The target is a catechol 2,3-dioxygenase-like lactoylglutathione lyase family enzyme from Pseudomonadota.

Target sequence: MLHHISFAVTDLARSIAFYDAVMAPLGFRRVWSHDSGAGYGIEDDNESFAIKQRELVQISPSGFHLAFAAPTQDAVVAFHAAALAQGGSDKGAPGLRPDYGDAYFAAFVLDPDGYWIEAVINGR

Starting nanobody, numbered sequentially along the chain: EVQLVESGGGLVQPGGSLRLSCAASGFTSSEVLQGWFRQAPGQEREFVAAIITSNDRLDYSDSAEGRFTISRDNAKNTVYLQMNSLKPEDTGVYFCARLLFDSGYRYEFVWGQGTQVTVSS

A model of the two together, with the target as the first chain:
């Protein structure tokens, strides 16, 4: 369905430190990097998520977020803790979200540029 | 290397209380989270409670909120889980865990062996 997603970021080194930390618990790693960007995924040079440095970043003020798949509740908890340690902001502690389903377990943070991101396991 | 040892589990009647302890040995300067998880037979391990080390933030699962309290004693390198108003649904093996930042820029859990909590029917 989605091939990949790319975020514009204002400080690439800061965002690499952040995304290296939050992607690892989810089972993803940095699969390429260069002076103006980095990509995350499973296979070398084959990203599903990328960050690219830009001088100006504008994010929709309403309704946008990106959810990353998590393999376990442990991964969701680690994602949230790593994000807070690396300059993210809390927007929802790890927990069940019954309105989305009985097994929907998720955490929400803002990344360093203010993107709403989520890690979620659903229907294990 | 870090080793975690849980204690304080046992058999308790519904409505009762238990206090779990998790003593750590070894070097832990890179940890970002100290917490508790549990696993009932035939189920996957689930989150119970955590302390975020950088700001002492406390996070609880919905089932633990209002009944369980996580705390720590840094001098003893020990984390506690006070469990009140226990229910049969709380039965399981309770694991303490620490999330460590390793030198490869990865966060990895270290787990204890677990302590059995049984809330009798």

All structures and binding changes described here are computed predictions, not laboratory measurements.

## Mutant 1: positions 59 and 109

The double mutation p.Asp59Leu + p.Phe109Asn ranks far lower than the starting nanobody, which remains the current lead. Originally, binder Phe109 in CDR3 rests against target Asp74 and Ala78, while binder Asp59 in CDR2 only grazes target His80, Ala93 and Pro94. The mutant cannot be placed reliably on the target. Trading a well-packed ring for a small polar amide is a plausible cause, but the two mutations are not separated here.

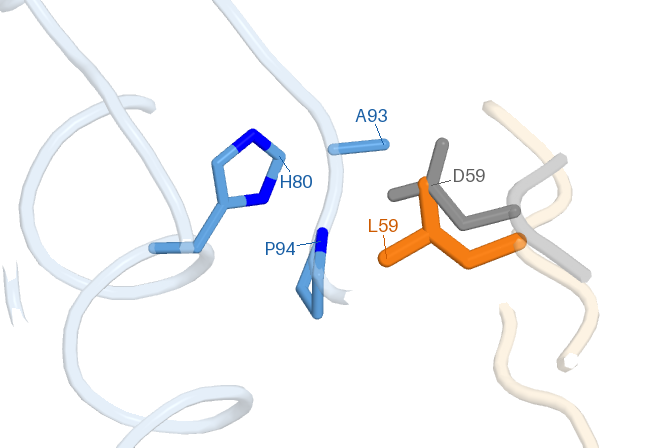
Binder p.Asp59Leu, with the old side chain in gray, the new one in orange, and target His80, Ala93 and Pro94 in blue. Only one of the repeated predictions is pictured each time, with dashes for its possible hydrogen bonds; the text counts only contacts that most of the models share.

## Mutant 2: positions 54 and 57

With p.Ser54Val + p.Arg57Lys, both in CDR2, the modelled interaction gets stronger. Binder Ser54 has no stable partner, whereas valine meets target Leu84. Lysine keeps arginine's salt bridge to target Asp90, though not its packing there. Elsewhere, binder Val32 gains contact with target Ala85, and binder Ile52 loosens from target Ala81. The new hydrophobic pairing with Leu84 may explain the gain, although either mutation could contribute. Both are carried forward.

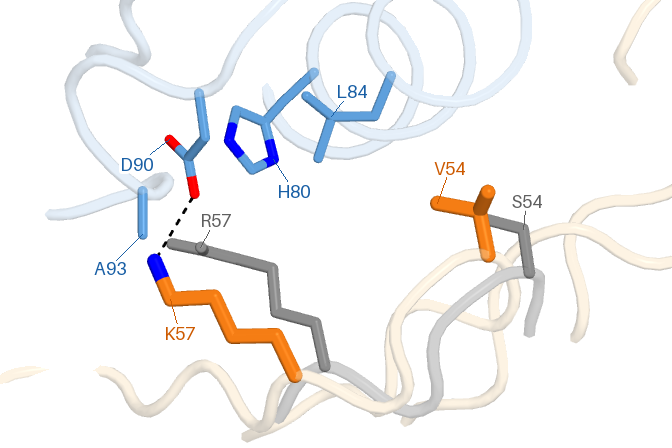
Binder p.Ser54Val + p.Arg57Lys with target His80, Leu84, Asp90 and Ala93.

## Mutant 3: position 52

The mutation p.Ile52Tyr is strongly disfavored by the calculation. In CDR2, isoleucine only brushes target His80, Ala81 and Leu84. Tyrosine packs against the first two and hydrogen-bonds to His80, but binder Val54 loses target Leu84. The larger ring may win its contacts by displacing the rest of the loop, so Ile52 stays.

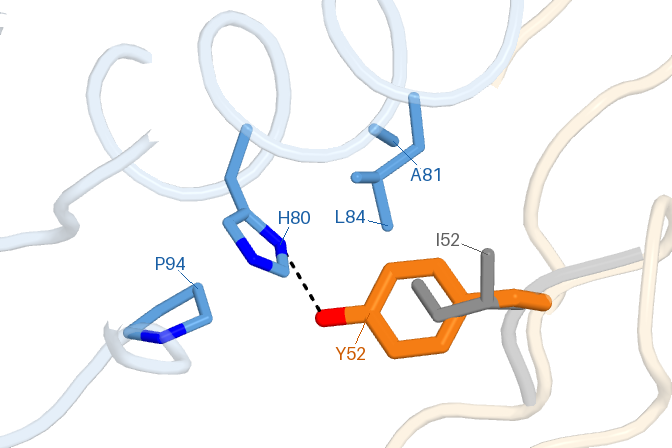
Binder p.Ile52Tyr with target His80, Ala81, Leu84 and Pro94.

## Mutant 4: position 99

Introducing p.Leu99His is predicted to weaken binding greatly. Binder Leu99 in CDR3 lies against Ala78 on a target helix, and the mutant has no dependable bound arrangement. An alanine methyl group offers no hydrogen-bonding partner, which probably makes it a poor neighbor for a polar imidazole.

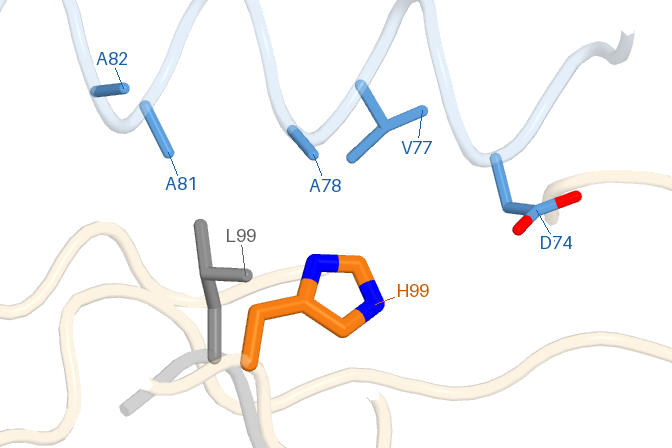
Binder p.Leu99His with target Asp74, Val77, Ala78, Ala81 and Ala82.

## Mutant 5: position 109

The p.Phe109Leu mutant ranks far below the current lead. Phenylalanine covers target Asp74 and Ala78, but with leucine the nanobody's placement becomes uncertain. Hydrophobicity alone therefore seems insufficient, and the ring's broad, flat shape may matter. Losing that ring could also account for mutant 1.

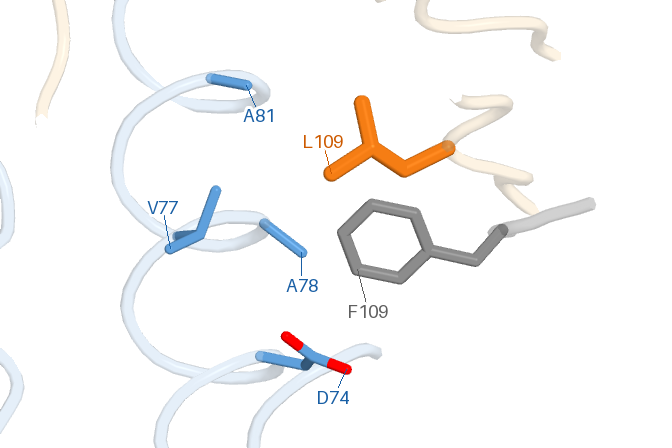
Binder p.Phe109Leu with target Asp74, Val77, Ala78 and Ala81.

## Mutant 6: positions 33 and 107

Combining p.Leu33Ile + p.Tyr107Pro makes the modelled interaction much weaker. In CDR1, binder Ile33 keeps leucine's contact with target Ala81 and adds Val77. In CDR3, binder Tyr107 spans target Ala21, Ala82, Ala85 and Gln86, hydrogen-bonding to the last, whereas proline reaches only Ala21 and Pro25. Binder Phe101 picks up target Ala21 and Gln86, while binder Val32 loses target Ala85. The added contacts apparently cannot replace tyrosine's reach and hydroxyl, though the isoleucine may carry its own cost.

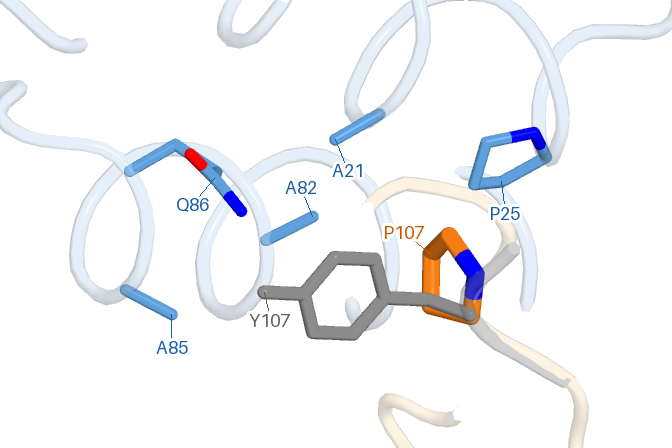
Binder p.Tyr107Pro with target Ala21, Pro25, Ala82, Ala85 and Gln86.

## Mutant 7: positions 52 and 101

The calculation heavily disfavors p.Ile52Thr + p.Phe101Trp. In the current lead, binder Ile52 skims target His80, Ala81 and Leu84, and binder Phe101 in CDR3 scarcely reaches target Gln86. The mutant yields no reliable complex, a result these light contacts do not explain.

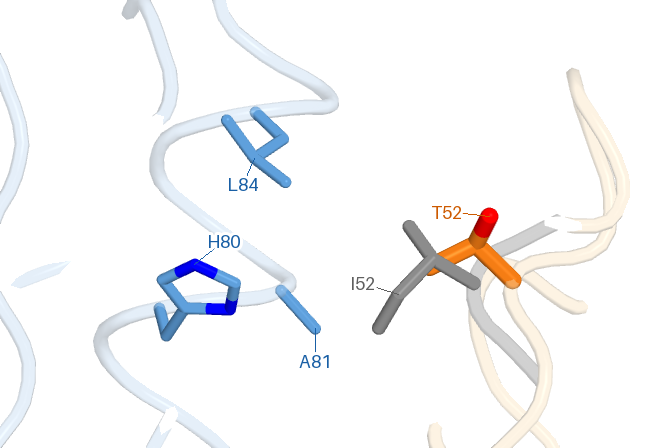
Binder p.Ile52Thr, overlaid on the earlier design's pose, with target His80, Ala81 and Leu84.

## Mutant 8: position 32

The CDR1 mutation p.Val32Ile is predicted to strengthen binding. Valine contacts only target Ala85, while isoleucine covers Ala81, Ala82 and Ala85. Binder Tyr107 gives up its packing against target Gln86 but retains the hydrogen bond. Alanines on neighboring helical turns form a shallow nonpolar surface, and one extra carbon appears to let the side chain lie across it. The mutation joins the current lead.

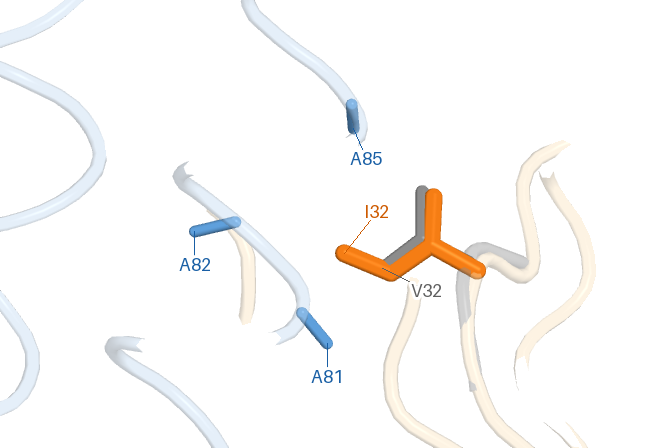
Binder p.Val32Ile with target Ala81, Ala82 and Ala85.

## Mutant 9: positions 53 and 105

The pair p.Thr53Ile + p.Tyr105Gly ranks higher, and this mutant becomes the current lead. Neither binder position, in CDR2 and CDR3 respectively, makes a lasting target contact before or after. The contacts thus leave the gain unexplained, and an effect on loop shape is only a possibility.

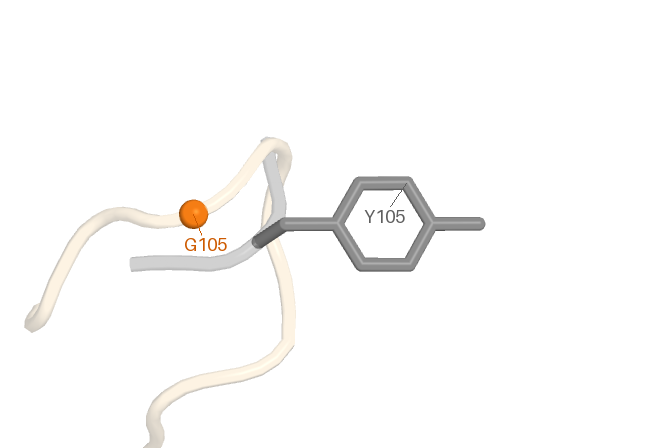
Binder p.Tyr105Gly, with no target residue near enough to be drawn.

## Mutant 10: positions 32 and 54

With p.Ile32Leu + p.Val54Thr, the modelled interaction gets far weaker. Binder Leu32 retains target Ala85 but loses Ala81 and Ala82. Binder position 54 shifts from target Leu84 to Ala85. Both mutations preserve size, suggesting that branching at 32, nonpolar character at 54, or both are important.

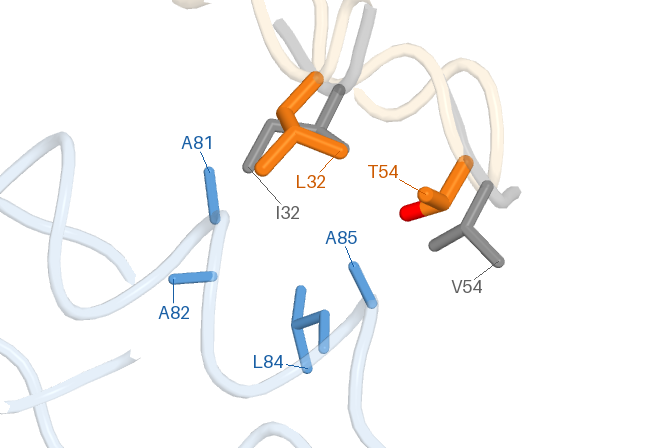
Binder p.Ile32Leu + p.Val54Thr with target Ala81, Ala82, Leu84 and Ala85.

## Mutant 11: positions 33 and 59

The mutant p.Leu33Trp + p.Asp59Met ranks much lower. In the current lead, binder Leu33 sits against target Ala81, and binder Asp59 now rests on target Ala93. No trustworthy binding geometry emerges for the mutant. Tryptophan may be too bulky so near the helix, but methionine's share is unknown.

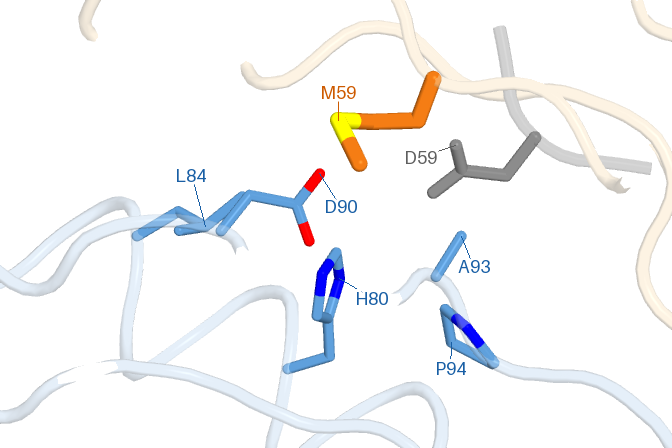
Binder p.Asp59Met with target His80, Leu84, Asp90, Ala93 and Pro94.

## Mutant 12: positions 32 and 99

Together, p.Ile32Phe + p.Leu99Trp are predicted to weaken binding. Binder Trp99 keeps target Ala78 and extends to Ala24 and Pro25, while binder Phe32 loses target Ala82. Other contacts form along the helix, but binder Asp59 leaves target Ala93, and binder Tyr107 loses both target Ala82 and its hydrogen bond to Gln86. The larger rings seem to gain coverage by disturbing the existing fit.

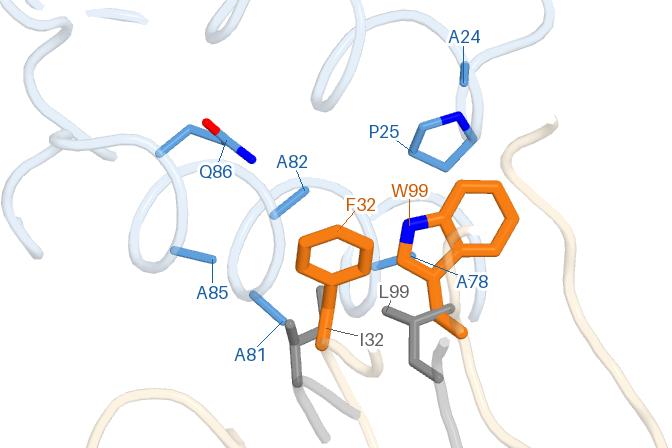
Binder p.Ile32Phe + p.Leu99Trp with target Ala24, Pro25, Ala78, Ala81, Ala82, Ala85 and Gln86.

## Mutant 13: positions 31 and 53

The combination p.Glu31Asp + p.Ile53Leu is strongly disfavored by the calculation. These CDR1 and CDR2 positions have no persistent target partner in either form. Binder Ile52 and Lys57 gain packing, yet the hydrogen bond from binder Tyr107 to target Gln86 disappears. The penalty may therefore arise indirectly, through repositioned loops.

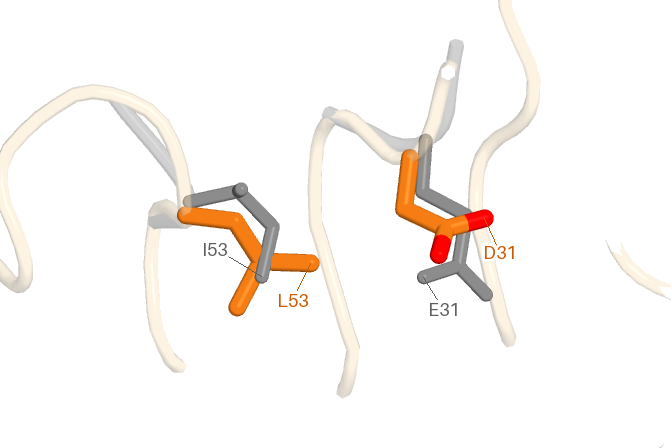
Binder p.Glu31Asp + p.Ile53Leu, with no target residue close enough to show.

## Mutant 14: positions 99 and 109

Predicted binding weakens sharply with p.Leu99Phe + p.Phe109Tyr. Both positions keep their partners, while binder Phe99 adds target Pro25 and binder Tyr109 hydrogen-bonds to the backbone of target Asp74. CDR2 also gains contacts. However, binder Ile32 loses target Ala82 and Ala85, and binder Tyr107 loses Ala82 too. Extra bulk in CDR3 may tilt the nanobody away from these alanines.

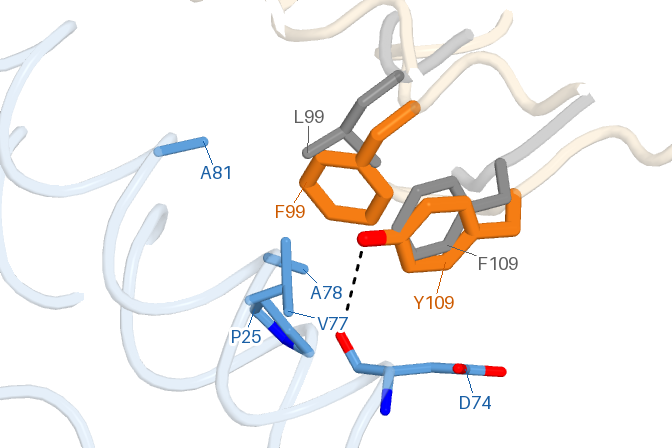
Binder p.Leu99Phe + p.Phe109Tyr with target Pro25, Asp74, Val77, Ala78 and Ala81.

## Mutant 15: positions 33 and 107

The p.Leu33Val + p.Tyr107Phe mutant ranks far lower than the current lead. The shorter binder Val33 only grazes target Val77 and Ala81. Binder Phe107 cannot hydrogen-bond to target Gln86 and also loses Ala21 and Ala82, while binder Ile32 parts from target Ala85. Tyrosine's hydroxyl may anchor its ring, although its effect is not isolated from the shortening at 33.

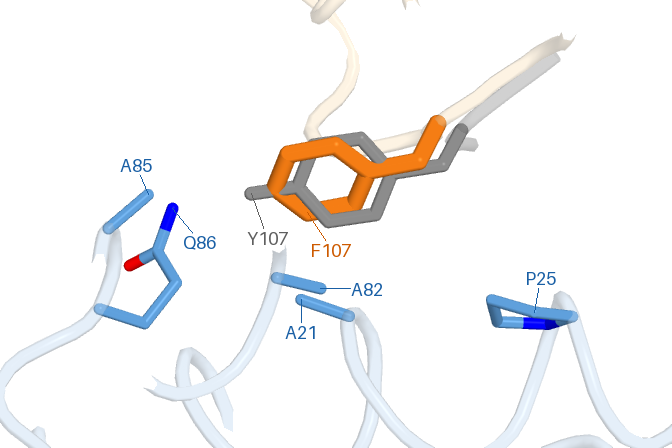
Binder p.Tyr107Phe with target Ala21, Pro25, Ala82, Ala85 and Gln86.

## What the target asks of a binder

The best design is mutant 9, which ranks far above the start and carries p.Val32Ile + p.Thr53Ile + p.Ser54Val + p.Arg57Lys + p.Tyr105Gly. Its interface is confidently predicted.

Final sequence: EVQLVESGGGLVQPGGSLRLSCAASGFTSSEILQGWFRQAPGQEREFVAAIIIVNDKLDYSDSAEGRFTISRDNAKNTVYLQMNSLKPEDTGVYFCARLLFDSGGRYEFVWGQGTQVTVSS

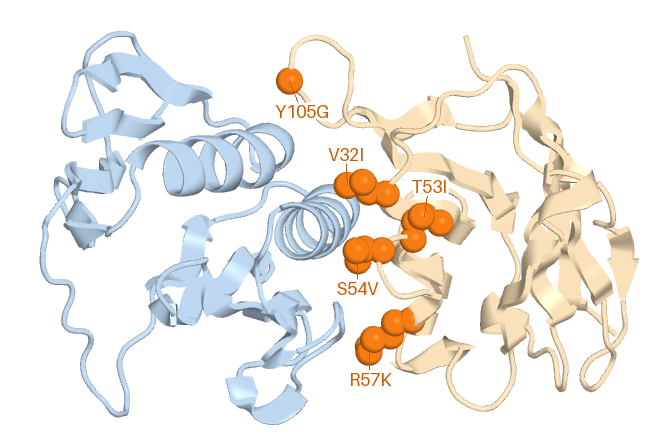
The final complex, with the target in pale blue, the binder in pale orange, and side chains that differ from the start as orange spheres.

The predictions favor closely fitted nonpolar side chains along the target's alanine-rich helix. Binder Ile32 covers target Ala81, Ala82 and Ala85, while binder Leu33, Val54 and Leu99 meet target Ala81, Leu84 and Ala78, respectively. Binder position 109 favors phenylalanine over target Asp74 and Ala78. The binder's framework residues Phe37, Phe47 and Trp111, never varied, add aromatic packing nearby.

Polar contacts frame this surface. Binder Tyr107 hydrogen-bonds to target Gln86, and binder Arg45 and Lys57 form salt bridges with target Asp74 and Asp90, respectively.

Single mutations argue against tyrosine at binder position 52, histidine at 99 and leucine at 109. Paired mutations suggest, less certainly, avoiding aromatic bulk at 32, 33 and 99 and retaining Asp59 and Tyr107. Overall, the predictions favor modest additions that preserve the existing fit, and even positions that do not touch the target deserve care.